# Designing a minibinder for 6-carboxy-5,6,7,8-tetrahydropterin synthase

The starting design is a 63-residue minibinder that sits against its target using its second and third helices, a short stretch of strand and loop between them, and its tail. The target is 6-carboxy-5,6,7,8-tetrahydropterin synthase from Alphaproteobacteria. All structures and binding effects here are model predictions, so experiments might show something different.

Target sequence: MLIYKDFTFDSAHVLEGYDKTHPYGRVHGHSFRARVWIKGNPESKNSMITDLGFIDKECENVKVLLDHNTLNNVDGLTNPTLEGLCIFIWKKLIIKFSDLNKIEVHRDQSGEGCIYHGPEKN

Starting binder: ETRLERLLREVRDNPELYRFLVHWQDYYNRNGRPYVKDPDGREVPLEEFLADVIASFKEGPRR

Predicted starting complex, target first:
Amino acid sequence: MLIYKDFTFDSAHVLEGYDKTHPYGRVHGHSFRARVWIKGNPESKNSMITDLGFIDKECENVKVLLDHNTLNNVDGLTNPTLEGLCIFIWKKLIIKFSDLNKIEVHRDQSGEGCIYHGPEKN
Amino acid sequence: ETRLERLLREVRDNPELYRFLVHWQDYYNRNGRPYVKDPDGREVPLEEFLADVIASFKEGPRR
Repeated sequence: MLIYKDFTFDSAHVLEGYDKTHPYGRVHGHSFRARVWIKGNPESKNSMITDLGFIDKECENVKVLLDHNTLNNVDGLTNPTLEGLCIFIWKKLIIKFSDLNKIEVHRDQSGEGCIYHGPEKN
Repeated sequence: ETRLERLLREVRDNPELYRFLVHWQDYYNRNGRPYVKDPDGREVPLEEFLADVIASFKEGPRR
């Protein structure tokens, strides 16, 4: 069973690898929606980790790092792309949720998004 | 009328950009923060920062 929680953030960024003569090398602002998926165990009636309130609290801790901020200044966000945001959010939340399933980051107005299932397992 | 108010009028037909600008302006105003840290880590006035965001969208609307 999968449980999910959404949170939004409005952030500015420039994409890495472009100089300021390129439009991507100048500042852009976007509204993002993240969706955090956690694998629930319906047989575990005492799992506090699958509590939506706890999930919401940890999502808020990530949101405050991103929301109304310029992403290029966020420590640990190497490339402030949809992909980079997915990886960043994963790295923050996997510490709190060992059953973290996937991270989505969307720009709903443009219909674009990224889904990250975590690092490949060996 | 402020420079930002004029610029907001110019982009009202772009709902995503308009929403972003209004939400950032409201957030910074409510928190008493007249400056934004830009991508280079420098503190710039909110109005100047948002004007740069608008200018960038007019030149290259997507990434």

On the binder's second helix, Phe20 and Trp24 lie against the target strand carrying Asp10 and Ser11, while Tyr27 and Tyr28 meet target His68. The binder loop around Pro39 rests beside target Val14 and Asn72, and the third helix covers target Val27 and His28. Each candidate mutates the binder and is compared with the current lead, the best design so far.

1. Does D40P favour or disfavour binding to the target? It is predicted to disfavour binding. The binder's loop residue Asp40 forms a salt bridge with target Lys20, whereas proline only grazes target Asn73. Losing the charge pair probably matters, and proline may also constrain the loop awkwardly.

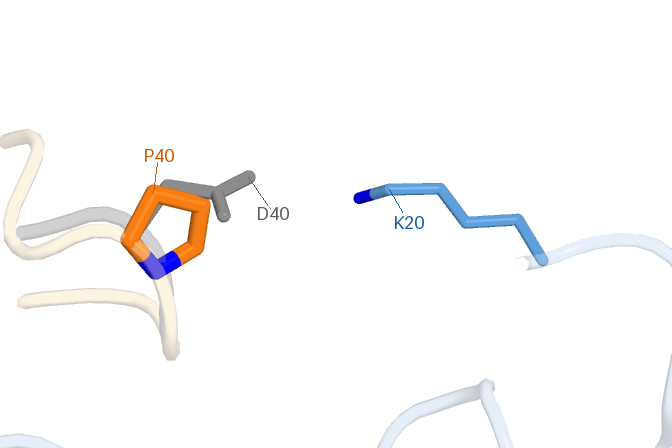
D40P beside target Lys20, with the old side chain in gray, the new one in orange and target residues in blue. Throughout, dashed lines are the polar contacts of just the one model drawn; the discussion ignores those that don't recur across predictions.

2. Is binding to the target diminished in the S56G candidate? Yes, predicted binding is diminished. On the binder's third helix, Ser56 hydrogen-bonds to the backbone of target Val27 and rests against target His28. Glycine gives up that bond and only brushes the target. New salt bridges elsewhere, from binder Glu16 to target Arg107 and binder Asp52 to target Arg26, apparently do not compensate.

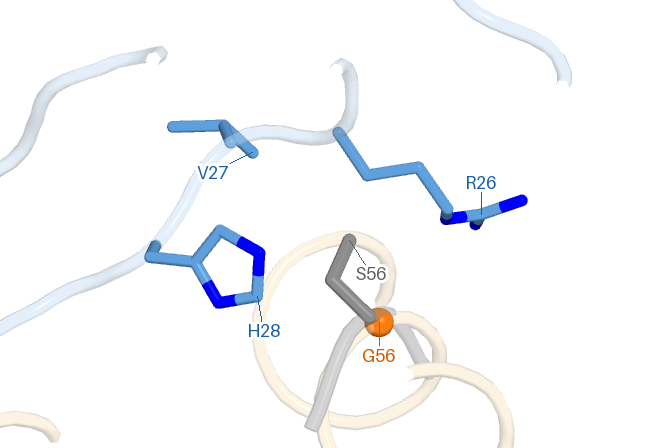
S56G with target Arg26, Val27 and His28.

3. Could S56Y boost the binder's hold on the target? No, it is expected to reduce binding. Tyrosine reaches target Tyr24, His28 and His30, but lacks serine's hydrogen bond to target Val27. Other contacts shift too, with binder Phe20 and Trp24 losing some of theirs. Since both a smaller and a larger residue fall short, serine's short polar side chain seems to suit this spot.

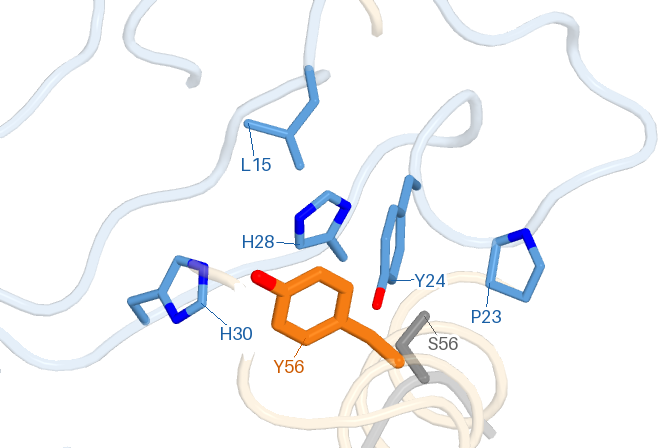
S56Y with target Tyr24, His28 and His30, the old binder laid onto the new pose.

4. Does W24R make this a weaker binder? Yes, a far weaker one in the prediction. Trp24, on the binder's second helix, spreads across target Asp10, Ser11, Ala12, His68 and Asn69 and hydrogen-bonds to the backbone of that aspartate. The arginine candidate cannot be placed reliably on the target. A flexible, charged chain is probably a poor substitute for the broad, flat indole ring.

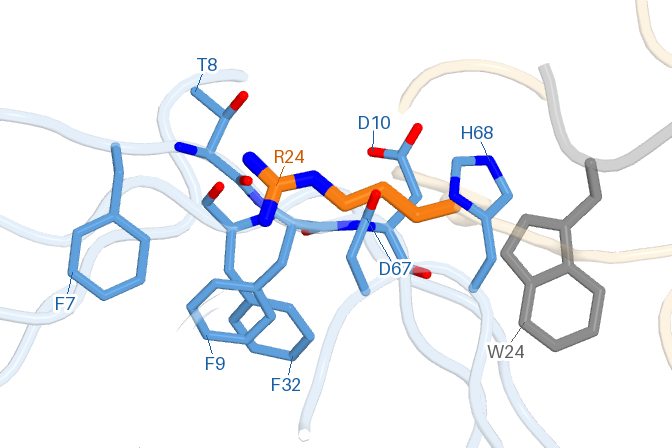
W24R laid onto the earlier pose, near target Phe9, Asp10 and His68.

5. Is R19Y a neutral change as far as binding goes? No, it is predicted to be highly detrimental. Arg19, also on the binder's second helix, makes a salt bridge with target Asp10 and a hydrogen bond with target Ser31. With tyrosine, no dependable binding arrangement emerges, which suggests that the aspartate needs a positively charged partner.

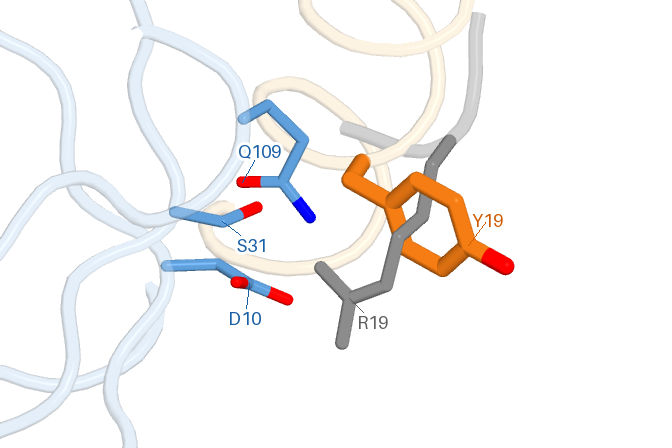
R19Y laid onto the earlier pose, near target Asp10, Ser31 and Gln109.

6. Does E16L/F20N/E59I work for or against binding? Strongly against it, according to the model. On the binder's second helix, Glu16 touches target Gln109, and Phe20 covers target Asp10, Ser11, Gly29 and His30. On its third, Glu59 pairs with target Arg26. The mutations remove an aromatic ring and negative charges, leaving the binder's placement uncertain. Because they come together, none can be blamed alone.

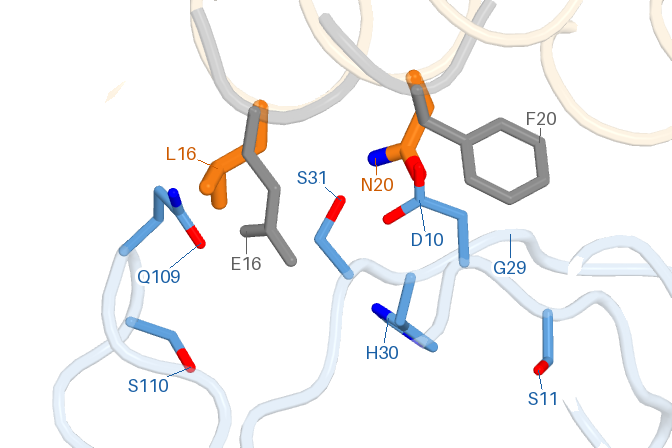
F20N and E16L laid onto the earlier pose, near target Asp10, His30 and Gln109.

7. Does V53I diminish binding? No, computed binding is enhanced, and this candidate becomes the current lead. Valine and isoleucine both sit against target Val27 from the binder's third helix. Elsewhere, binder Arg62 gains contact with target His28, while binder Trp24 loses its hydrogen bond to the backbone of target Asp10. These shifts do not clearly explain the gain.

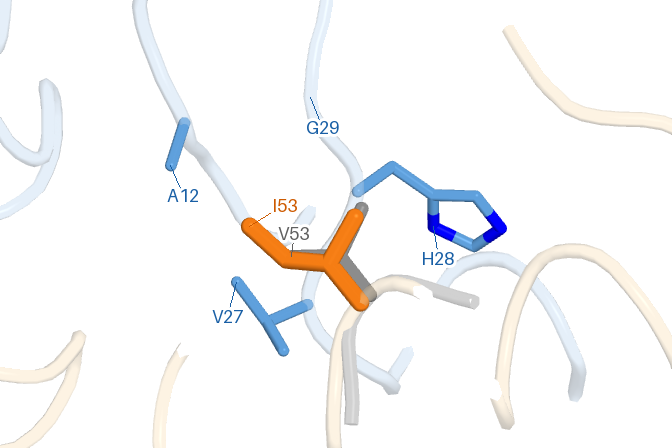
V53I with target Ala12, Val27, His28 and Gly29.

8. Could H23R/K37R/P61A strengthen binding? Yes, it is predicted to, and all three mutations are carried forward. On the current lead's second helix, His23 only skims the target. Arg23 instead forms a salt bridge with target Asp10, a hydrogen bond with target Ser31 and a backbone hydrogen bond with target His68, while binder Arg19 lets go of the aspartate and serine. In the binder's first strand, Arg37 keeps lysine's contacts, and in its tail, Ala61 settles against target Pro23 and His28. Arg23 is a plausible contributor, but its effect is not isolated.

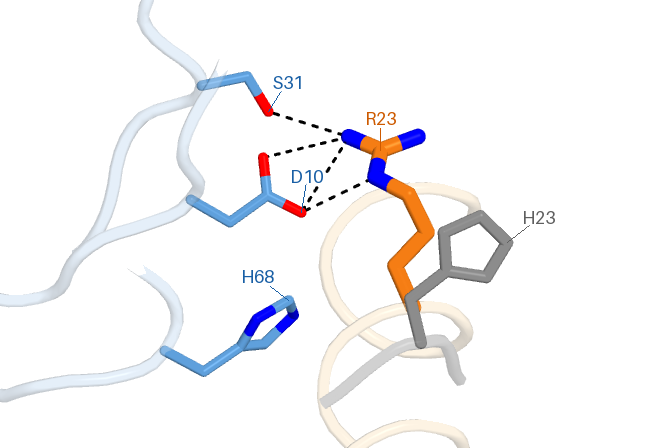
H23R with target Asp10, Ser31 and His68.

9. Does P39D weaken the binder's grip? No, predicted binding is about unchanged, and the current lead stays. The binder's loop residue Pro39 nestles against target Val14, Val27, Thr70 and Asn72. Aspartate keeps contact with target Val14 and Asn72 and adds a salt bridge to target Lys20, which may offset the lost packing.

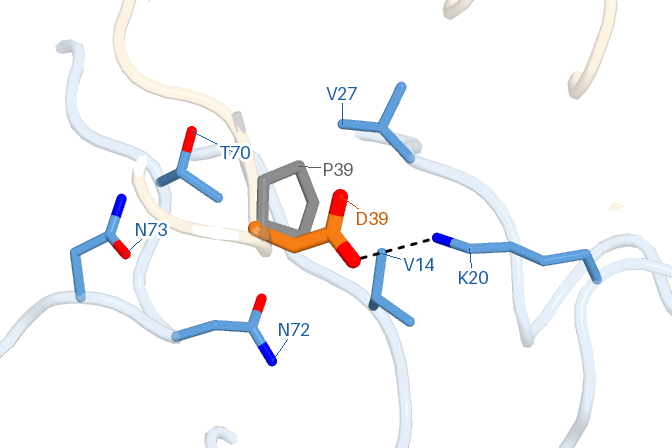
P39D with target Val14, Lys20, Val27, Thr70 and Asn72.

10. Is W24Y neutral for binding? No, it is modelled as severely detrimental. Binder Trp24 still spans from target Asp10, Ser11 and Ala12 to target His68 and Asn69, whereas the tyrosine candidate finds no convincing fit. Together with the arginine result, this suggests that tryptophan's size and shape matter, beyond simply being aromatic.

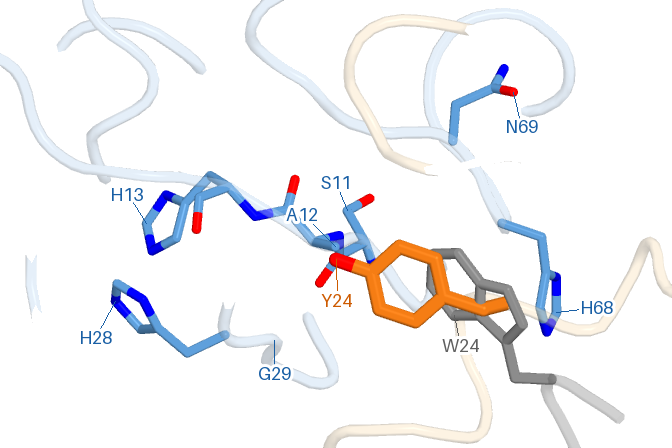
W24Y laid onto the earlier pose, near target Ser11, Ala12, His68 and Asn69.

11. Does F57H favour or disfavour binding? It favours binding in the model and joins the current lead. Phe57, on the binder's third helix, makes no consistent contact with the target. Histidine lies against target His28 and hydrogen-bonds to the backbone of target Gly29. Its ring nitrogens can engage exposed backbone as phenylalanine cannot, which probably explains the benefit.

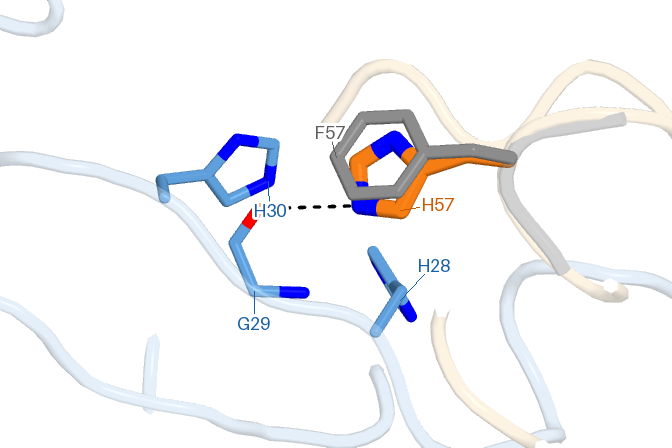
F57H with target His28, Gly29 and His30.

12. Is binding diminished in the F20I candidate? Yes, predicted binding drops sharply. Binder Phe20 lies across target Asp10, Ser11, Gly29 and His30, and with isoleucine the complex no longer takes a reliable shape. A flat ring probably covers this backbone-rich surface better than a shorter, branched side chain. This time the position is shown to be sensitive on its own.

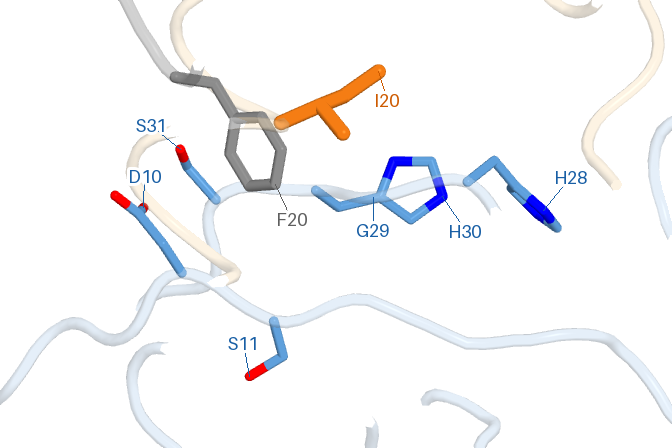
F20I laid onto the earlier pose, near target Asp10, Ser11, Gly29 and His30.

13. Could D52K boost affinity for the target? No, binding is expected to stay level, and the mutation is not kept. Asp52, on the binder's third helix, hardly reaches target Val27, while the longer lysine leans on it. Neither forms a salt bridge with the target here, which may be why reversing the charge matters little.

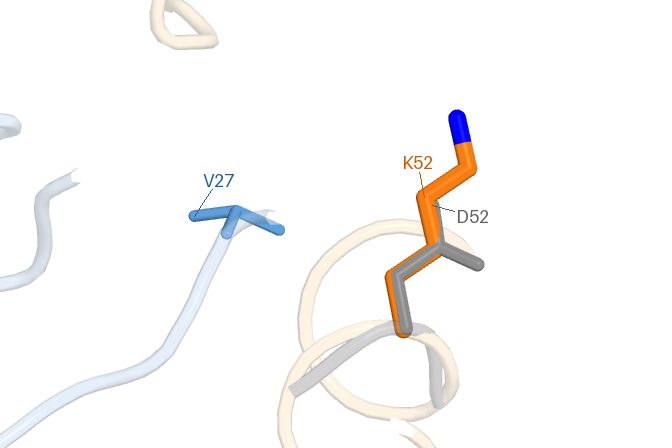
D52K with target Val27.

14. Does R37S make the binder weaker? No, computed binding is much the same, so the current lead keeps Arg37. Serine loses arginine's packing against target Asn73 but preserves the backbone hydrogen bond to target Thr70. This strand position seems to work mainly through its backbone.

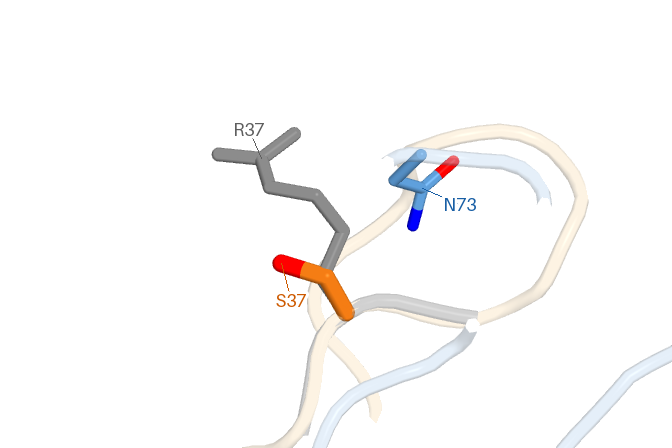
R37S with target Asn73.

15. Is the reversal I53V a neutral change? Yes, it is predicted to be roughly neutral, and Ile53 stays in the current lead. Both side chains now touch target Val27 and His28. Isoleucine's earlier advantage is no longer apparent, suggesting that a mutation's value can depend on what else has changed.

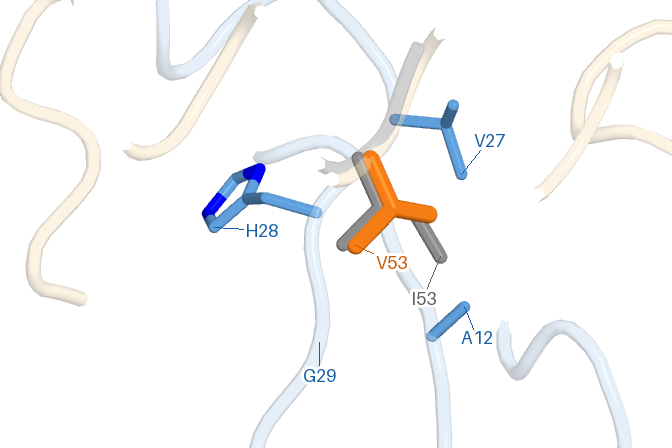
I53V with target Ala12, Val27, His28 and Gly29.

16. Does P39Y help or hinder binding? It is predicted to hinder binding greatly. Binder Pro39 fits among target Val14, Val27, Thr70 and Asn72, but the tyrosine candidate has no well-defined position on the target. Since aspartate is tolerated, the likelier problem is tyrosine's bulk rather than the loss of proline's rigidity.

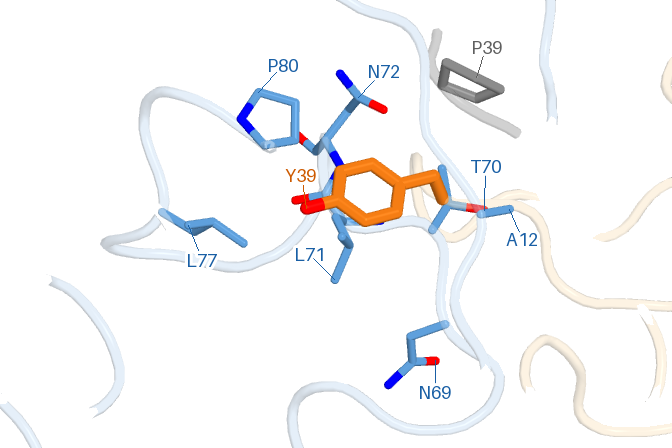
P39Y laid onto the earlier pose, near target Asn69, Thr70, Leu71 and Asn72.

17. Is binding reduced with H57Y? Yes, modelled binding is reduced. Tyrosine holds no steady contact, giving up histidine's packing against target His28 and its hydrogen bond to target Gly29. Binder Glu59 also loses touch with target Pro23, and binder Arg63 loses its salt bridge with target Glu112. As the comparison with phenylalanine also suggests, the smaller polar ring seems to fit better.

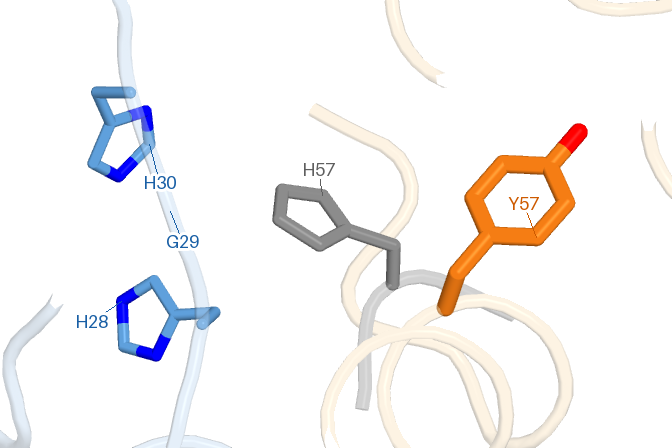
H57Y with target His28, Gly29 and His30.

18. Could Y27L improve binding? No, it is expected to reduce binding substantially. Tyr27, on the binder's second helix, rests against target His68, and the leucine candidate yields no trustworthy arrangement. Ring-to-ring packing may be important, although that contact alone does not readily explain so large a loss.

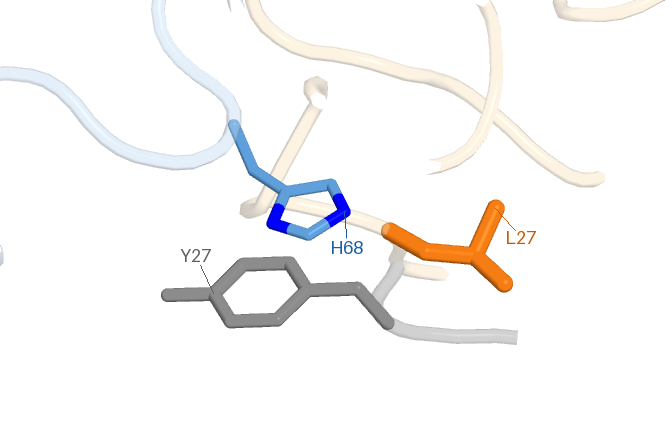
Y27L laid onto the earlier pose, near target His68.

The best design overall is candidate 11, which carries H23R/K37R/V53I/F57H/P61A. It is predicted to bind far better than the starting design, and its interface is modelled with confidence.

Final binder: ETRLERLLREVRDNPELYRFLVRWQDYYNRNGRPYVRDPDGREVPLEEFLADIIASHKEGARR

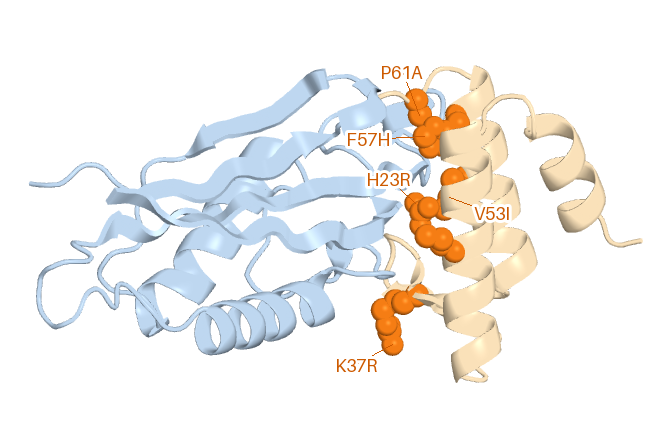
The whole final complex, with the target in pale blue, the binder in pale orange and side chains that differ from the start as orange spheres.

The predictions favour a binder with an aromatic face on its second helix: Phe20 and Trp24 over the strand around target Asp10, and Tyr27 against target His68. They also favour an arginine that reaches target Asp10 and Ser31, a role held first by binder Arg19 and finally by binder Arg23. On the binder's third helix, they prefer Ser56 and His57, polar residues that hydrogen-bond to the backbone of target Val27 and Gly29. In the binder's loop, they prefer a compact residue at position 39 and an aspartate at position 40, facing target Lys20.

The model allows more freedom at binder positions 37 and 52, and accepts either valine or isoleucine at 53 in the final design. It argues against trading the second helix's interface rings for smaller or charged side chains, leaving target Asp10 without a positive partner, crowding binder position 39, or giving up the third helix's hydrogen bonds for a bulkier ring.